The target is a bacterial DZANK-type domain-containing protein, possibly just one domain of it.

Target sequence: MAVCNRCGKEMSDASVTTCEGNDSVTYPDGKALPTVPYDPGRLHLPKWFRCPDCNVVPGGRHHSNCDQEYCPNCGGQLISCDCFDAV

Starting minibinder sequence: GSDEEIERFIIRLVEIIVENIVEPTVELLKKNGASKKVIKSVRLFIKSIVYGIFAIILFELRKQGKEELAEKVQKIMVELTNYIKDKFDNN

Folding the sequences together gives this model.
């Protein structure tokens, strides 16, 4: 069982194609940028391949805490990049 | 092989990954007091290996027209990757 903390959906449910509400990333300074949609081409995967971490379809918005979501500000991994360092 | 045989192989593969890679790595990082950044980098590396293995399996299953089995295997991959994430985060 893998429930997204943002939209509340079961990520392994094939009918769930995107994370509703993941339209923008807001940074500590208040800047908001559009989220980067899932692109299997960045992983060299076939065009039909759902995100291997959060299961969204190509072009869908990643579920919360997905390791494959990129930061629209720096291009690195969203969940670990320096753009959110509080201290 | 049959769909049942393929499912048993996938389950065994998951067990091997968890027991021989995930669990020992989590324990090692915990014992060494690894930083949050190191933990996230190591789990992404492990997950990248998992993605590659499952991508090959899923590609072959879909090529053979085994769409229902491919959906089951995709669900297993998603559950495994989230299990890995939870294990590393709760370290």
């Amino acid at each position: 069982m893998a429930v997204c903390n943002r939209c509340g959906k079961e990520m392994s449910d094939a009918s769930v194609t995107t994370c509703e509400g993941n339209d923008s990333v807001t940074y500590p300074d208040g800047k908001a940028l559009p989220t980067v949609p899932y692109d299997p081409g960045r992983l060299h995967l076939p065009k039909w391949f759902r995100c291997p971490d959060c299961n969204v379809v190509p072009g869908g918005r990643h579920h919360s805490n997905c390791d494959q979501e990129y930061c629209p500000n720096c291009g690195g991994q969203l969940i670990s990049c320096d753009c959110f360092d509080a201290v | 092989g049959s769909d049942e045989e393929i499912e048993r192989f996938i389950i065994r593969l998951v067990e091997i990954i968890v027991e021989n890679i995930v669990e020992p790595t989590v324990e090692l990082l915990k014992k060494n007091g690894a930083s949050k950044k190191v933990i996230k980098s190591v789990r992404l590396f492990i997950k990248s290996i998992v993605y590659g293995i499952f991508a090959i399996i899923l590609f072959e299953l879909r090529k053979q027209g085994k769409e229902e089995l491919a959906e089951k295997v995709q669900k297993i991959m998603v559950e495994l990757t989230n299990y890995i994430k939870d294990k590393f985060d709760n370290n």

All structures and binding effects here are model predictions, and experiments might show something different.

## Round 1: positions 37 and 58

Q: On the binder's second helix, Lys37 forms a salt bridge with target Asp82, and Leu58 rests against target Phe49. What does Lys37Glu/Leu58Phe do?

A: The pair is predicted to be damaging, and the starting design remains the incumbent. The complex cannot be modelled reliably, so the new contacts are unknown. Glutamate could repel Asp82, or the larger ring could crowd Phe49.

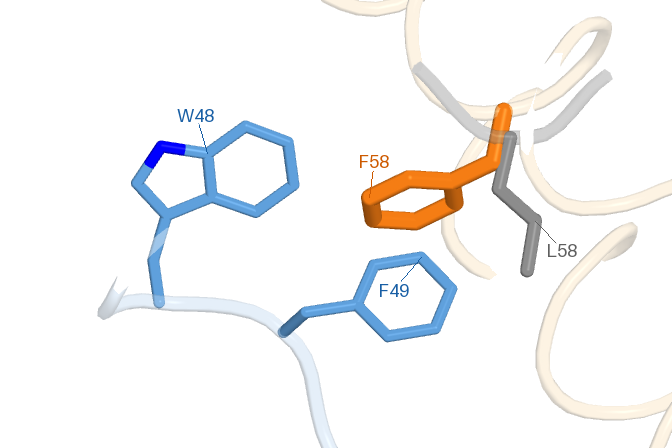
Leu58Phe beside target Trp48 and Phe49, with the old side chain gray, the new one orange and target residues blue. Throughout, dashed lines are the polar contacts of just the one model drawn; a bond that most other predictions lack is treated as absent in the text.

## Round 2: positions 51 and 62

Q: Also on helix 2, Tyr51 touches target Pro52 and Gln68, hydrogen bonding to the latter, while Arg62 lies against target Trp48. How does Tyr51Ser/Arg62Phe fare?

A: It is predicted to be tolerated, with no clear gain, so the incumbent stays. Ser51 keeps Pro52 but loses Gln68, and Phe62 still meets Trp48. The Gln68 bond may be dispensable, unless other changes offset its loss.

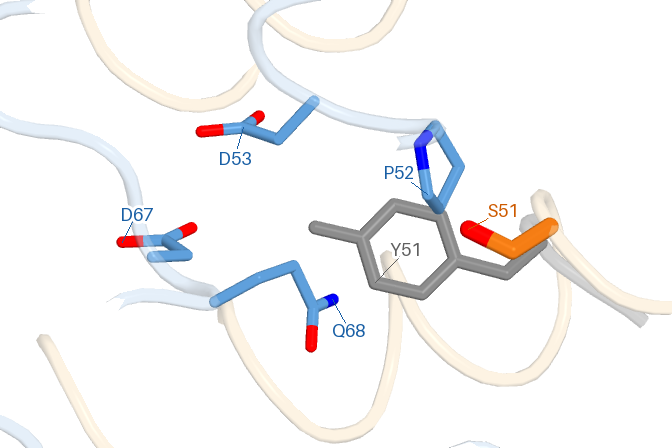
Tyr51Ser with target Pro52, Asp53, Asp67 and Gln68.

## Round 3: position 77

Q: Met77, on the binder's third helix, nestles against target Phe49 and Pro52. What comes of Met77Arg?

A: Computed binding is about the same, and the substitution is not kept. Arg77 still touches Pro52 and hydrogen bonds to its backbone and to target Asn55. However, both it and binder Leu58 lose Phe49, so polar gains may simply balance lost hydrophobic contact.

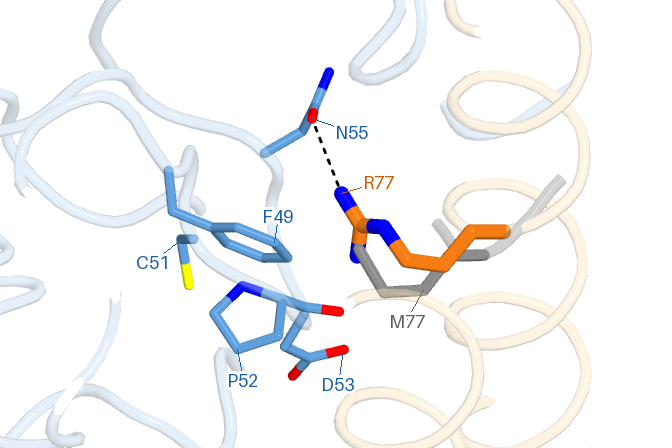
Met77Arg with target Phe49, Cys51, Pro52, Asp53 and Asn55.

## Round 4: position 62

Q: Binder Arg62 leans on the ring of target Trp48. What happens with Arg62His alone?

A: Computed binding goes up sharply, and this design becomes the incumbent. His62 keeps the Trp48 contact. Elsewhere, binder Leu44 gains contact with target Asp67 and binder Thr81 with target Pro52, while Lys37 loses its salt bridge. A compact ring may sit better against tryptophan than a long, flexible chain, though the contacts do not explain so large a gain.

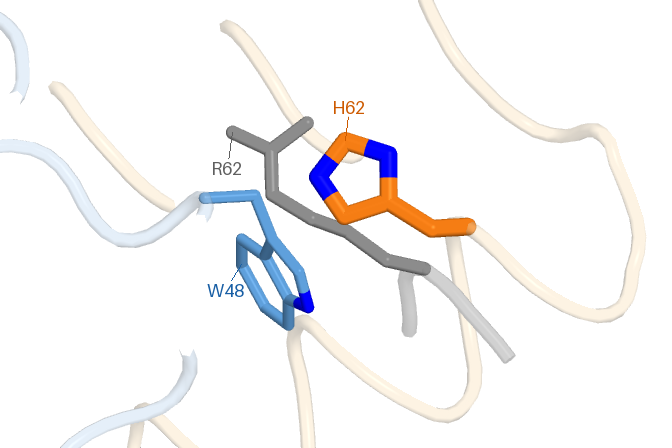
Arg62His next to target Trp48.

## Round 5: positions 43 and 58

Q: On helix 2, Arg43 makes a salt bridge with target Asp67, and Leu58 now touches both target Trp48 and Phe49. What is the effect of Arg43Lys/Leu58Val?

A: Computed binding goes down, so neither substitution is kept. Val58 still reaches both rings, but Lys43 finds no lasting partner despite its positive charge. The lost salt bridge is a plausible cause, although the smaller valine may contribute.

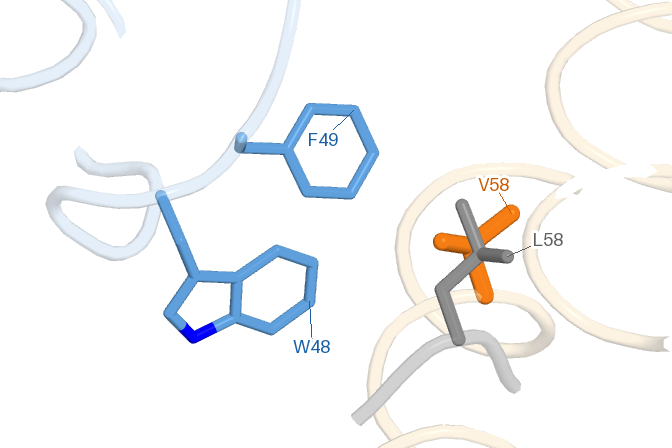
Leu58Val with target Trp48 and Phe49.

## Round 6: position 43

Q: The incumbent's Arg43 pairs with target Asp67. How does Arg43Gln compare?

A: This substitution is predicted to be damaging and is dropped. Gln43 makes no consistent contact, and binder Tyr51 shifts from target Gln68 to Asp67. Since lysine also loses the salt bridge, this position probably depends on arginine's reach and broad guanidinium group as well as its charge.

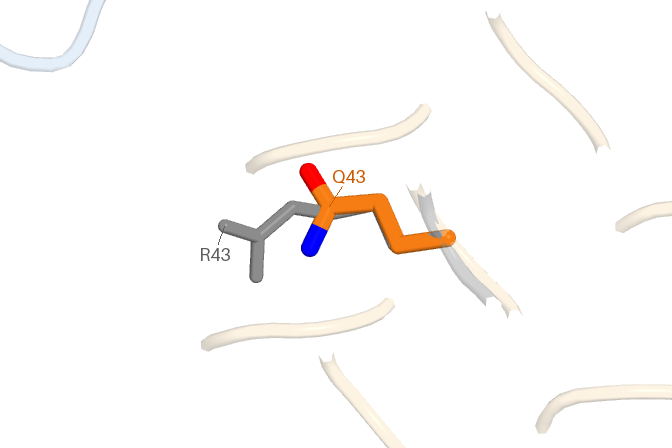
Arg43Gln, with the old binder laid onto the new pose and no target residue close enough to draw.

## Round 7: positions 54 and 55

Q: On helix 2, Phe54 only grazes target Phe49, while Ala55 sits against it. Where does Phe54Thr/Ala55Arg lead?

A: Computed binding goes down, and the incumbent holds. Thr54 remains marginal to the interface. Arg55 leaves Phe49 to touch target Leu45 and hydrogen bond to the backbone of target His44, while binder Met77 loses Phe49 and Pro52. Arginine may disturb this hydrophobic patch, or removing Phe54 may loosen the binder's own core.

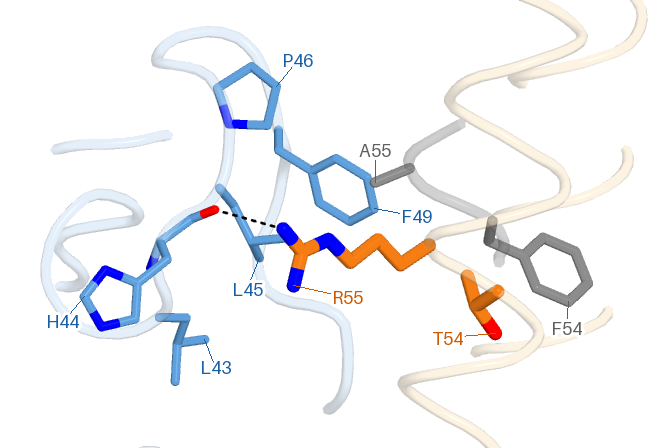
Phe54Thr/Ala55Arg with target Leu43, His44, Leu45, Pro46 and Phe49.

## Round 8: positions 55 and 85

Q: Binder Ala55 contacts target Phe49. Lys85, on helix 3, touches target Asp67 and hydrogen bonds to the backbone of target Asn65. What follows from Ala55Ile/Lys85Glu?

A: Together they are predicted to be damaging, and both are discarded. Ile55 keeps Phe49 and adds target Leu45, but Glu85 merely brushes Asn65, and binder Arg43 loses its salt bridge. A negative charge near Asp67 is a likely culprit, leaving isoleucine's own effect unknown.

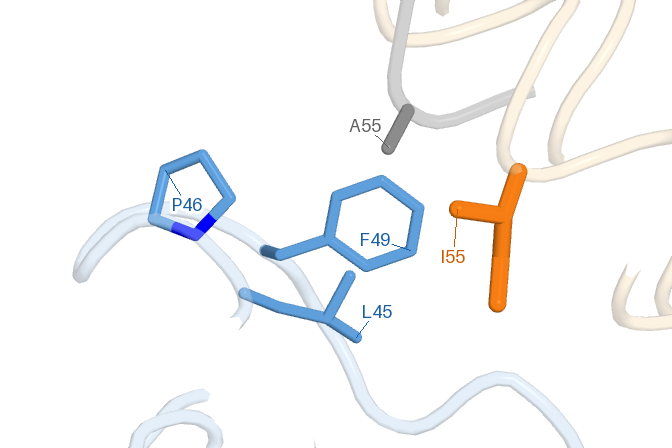
Ala55Ile with target Leu45, Pro46 and Phe49.

## Round 9: positions 58 and 74

Q: Binder Leu58 lies against target Trp48 and Phe49, and Gln74, on helix 3, hydrogen bonds to target Asn55. What does Leu58Gly/Gln74Ser bring?

A: Computed binding goes down steeply, and the incumbent is unchanged. No trustworthy model of the complex emerges. Glycine removes a hydrophobic side chain and tends to destabilize helices, while serine may be too short to reach Asn55, so either could be responsible.

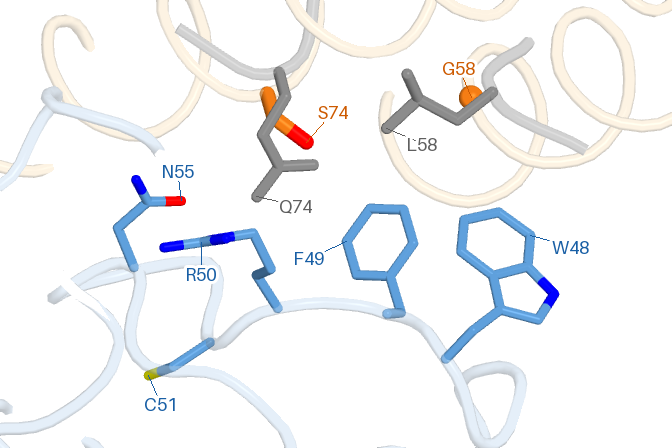
Leu58Gly/Gln74Ser with target Trp48, Phe49, Arg50, Cys51 and Asn55.

## Round 10: position 78

Q: Val78, on helix 3, touches target Asn55. What is the result of Val78Tyr?

A: It is predicted to be severely damaging and is set aside. Tyr78 spreads across target Met11, Ser12, Asp53, Cys54 and Asn55, yet binder Gln74 loses its bond to Asn55 and binder Thr81 leaves target Pro52. The ring is probably too bulky and displaces its neighbours, a reminder that touching more residues need not mean a better fit.

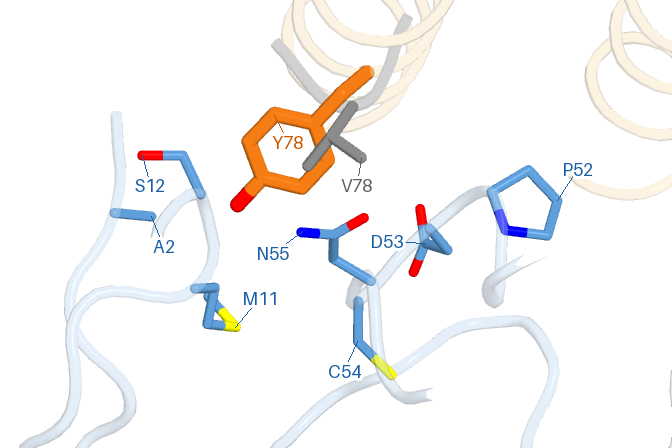
Val78Tyr with target Ala2, Met11, Ser12, Pro52, Asp53, Cys54 and Asn55.

## Round 11: positions 59 and 77

Q: Phe59, on helix 2, meets target Trp48, and binder Met77 touches target Phe49 and Pro52. How does Phe59Ile/Met77Arg turn out?

A: The combination is predicted to be advantageous and joins His62 in the new incumbent. Ile59 contacts target Pro46, Trp48 and Phe49. Arg77 keeps Pro52 and hydrogen bonds to target Asn55, which binder Gln74 releases. Isoleucine may supply the Phe49 contact that arginine gives up. Met77Arg alone was neutral in an earlier design, but that does not establish Ile59 as the sole cause.

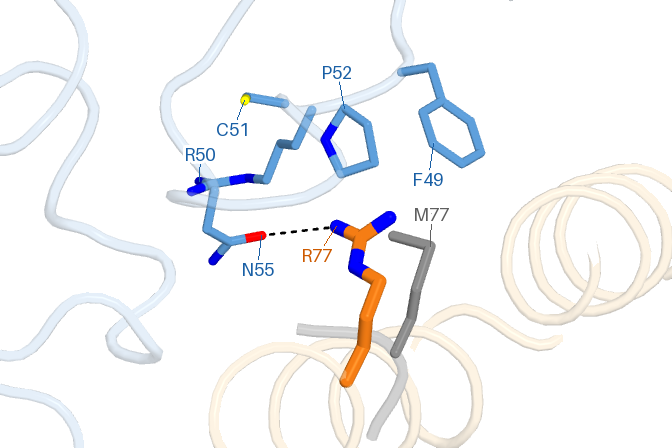
Met77Arg with target Phe49, Arg50, Cys51, Pro52 and Asn55.

## Round 12: positions 47 and 81

Q: Lys47, on helix 2, forms salt bridges with target Asp53 and Asp67. Thr81, on helix 3, hydrogen bonds to the Asp53 backbone. What does Lys47Ser/Thr81Met do?

A: Computed binding goes up, and both substitutions are carried forward. Ser47 hardly reaches Asp67, while Met81 lies against Asp53. Binder Lys40 and Leu44 gain contact with target Ile79 and Gln77, respectively, and binder Arg77 bonds to the backbone of target Cys51. A closer fit may outweigh the lost salt bridges, especially with binder Arg43 and Lys85 still serving the aspartates.

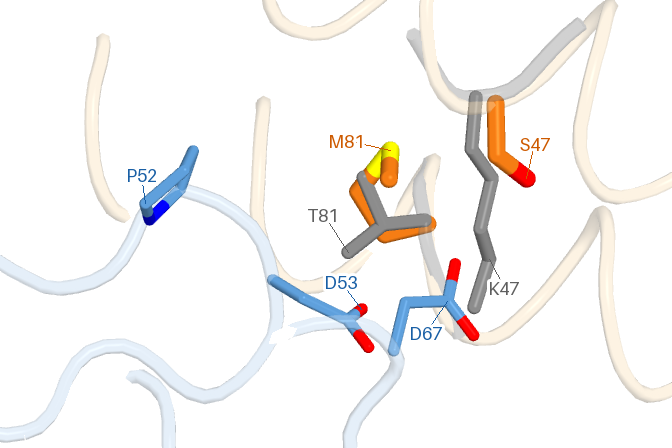
Lys47Ser/Thr81Met with target Pro52, Asp53 and Asp67.

## Round 13: position 23

Q: Glu23, on the binder's first helix, has no regular contact with the target. What happens with Glu23Asp?

A: The substitution is predicted to be tolerated, but it offers no clear benefit and is not adopted. Asp23 also stays clear of the target, as might be expected when the same charge is kept away from the interface.

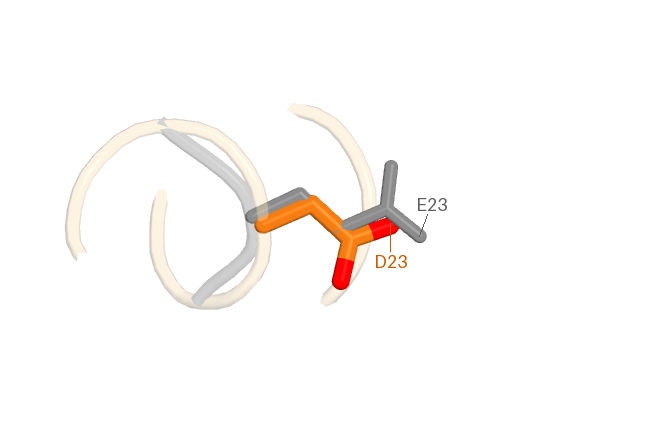
Glu23Asp, with no target residue close enough to draw.

## Round 14: position 85

Q: Binder Lys85 now forms salt bridges with target Asp53 and Asp67 and still bonds to the backbone of target Asn65. How does Lys85Glu fare alone?

A: Computed binding goes down, so lysine stays. Glu85 retains only a faint contact with Asn65. It cannot donate the backbone hydrogen bond and is probably repelled by the aspartates, which may also help explain round 8.

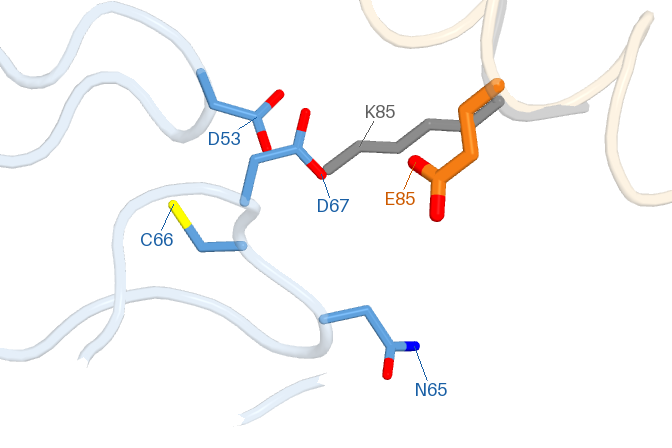
Lys85Glu with target Asp53, Asn65, Cys66 and Asp67.

## Round 15: position 52

Q: Binder Gly52 lies within helix 2 and does not consistently touch the target. What comes of Gly52Lys?

A: It is predicted to be advantageous, and Lys52 enters the incumbent. The lysine has no stable target partner either, so contacts do not account for the gain. It may stiffen the helix or add long-range attraction to the target's acidic residues.

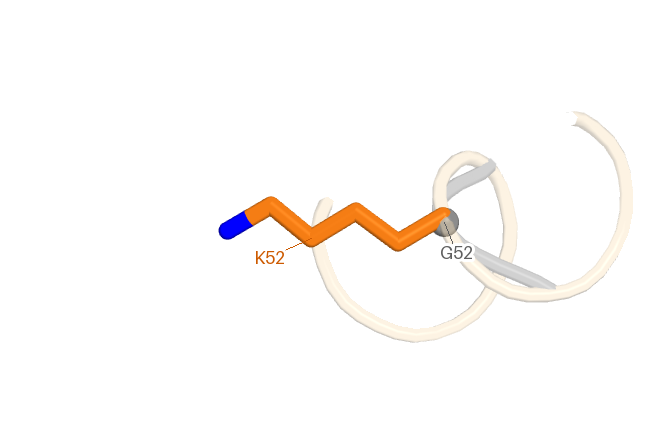
Gly52Lys, with no target residue near enough to be shown.

## Round 16: positions 51 and 62

Q: Binder Tyr51 rests against target Pro52, and binder His62 against target Trp48. What is the effect of Tyr51Lys/His62Phe?

A: Computed binding holds roughly level, and the incumbent is retained. Lys51 keeps Pro52, adding a salt bridge to target Asp67 and a hydrogen bond to target Gln68. Phe62 keeps Trp48, but binder Ile59 loses it. Gains and losses may cancel, or both positions may simply be accommodating.

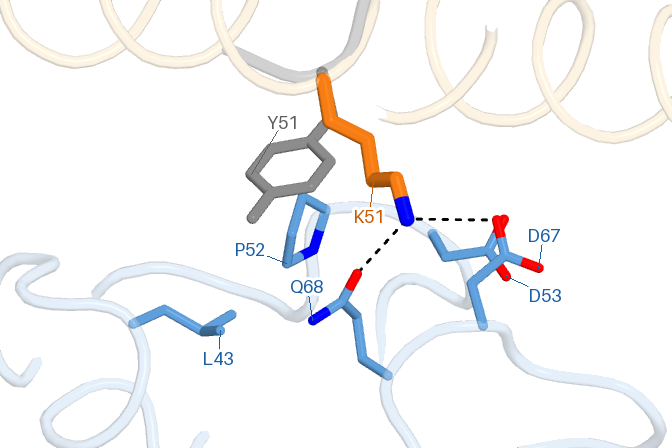
Tyr51Lys with target Leu43, Pro52, Asp53, Asp67 and Gln68.

## The final design

The best design overall comes from round 15 and carries Lys47Ser/Gly52Lys/Phe59Ile/Arg62His/Met77Arg/Thr81Met. Its computed binding is far better than that of the starting design, and its interface is modelled with confidence.

Final sequence: GSDEEIERFIIRLVEIIVENIVEPTVELLKKNGASKKVIKSVRLFISSIVYKIFAIILIELHKQGKEELAEKVQKIRVELMNYIKDKFDNN

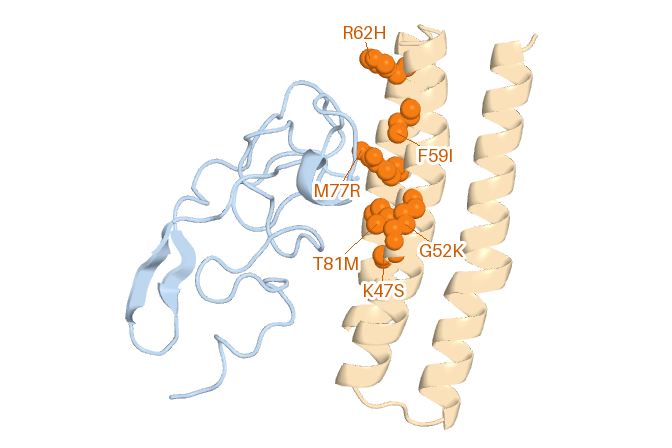
The whole final complex, with the target pale blue, the binder pale orange and side chains that differ from the start as orange spheres.

## What this target wants

The predictions favor a binder whose second and third helices cover the target's loops. Against target Pro46, Trp48 and Phe49, they favor small to medium nonpolar side chains: binder Ala55, Leu58 and Ile59. These positions were only ever changed in pairs, so their individual preferences are less certain. A ring at binder position 62 suits Trp48, with histidine the best supported.

At target Asp53 and Asp67, the predictions favor well-placed positive charges, specifically binder Arg43 and Lys85. Lys47's salt bridges appear expendable when Ser47 arrives with Met81. Around target Pro52 and Asn55, the favored arrangement has binder Arg77 supplying hydrogen bonds beside a compact Val78, while binder position 51 appears permissive. Lysine is also favored over glycine at binder position 52, even without direct contact.

The clearest things to avoid are tyrosine's bulk at binder position 78, a negative charge at 85 and the loss of arginine at 43. Replacing Leu58 or Ala55 also calls for caution, since every pair that does so lowers computed binding.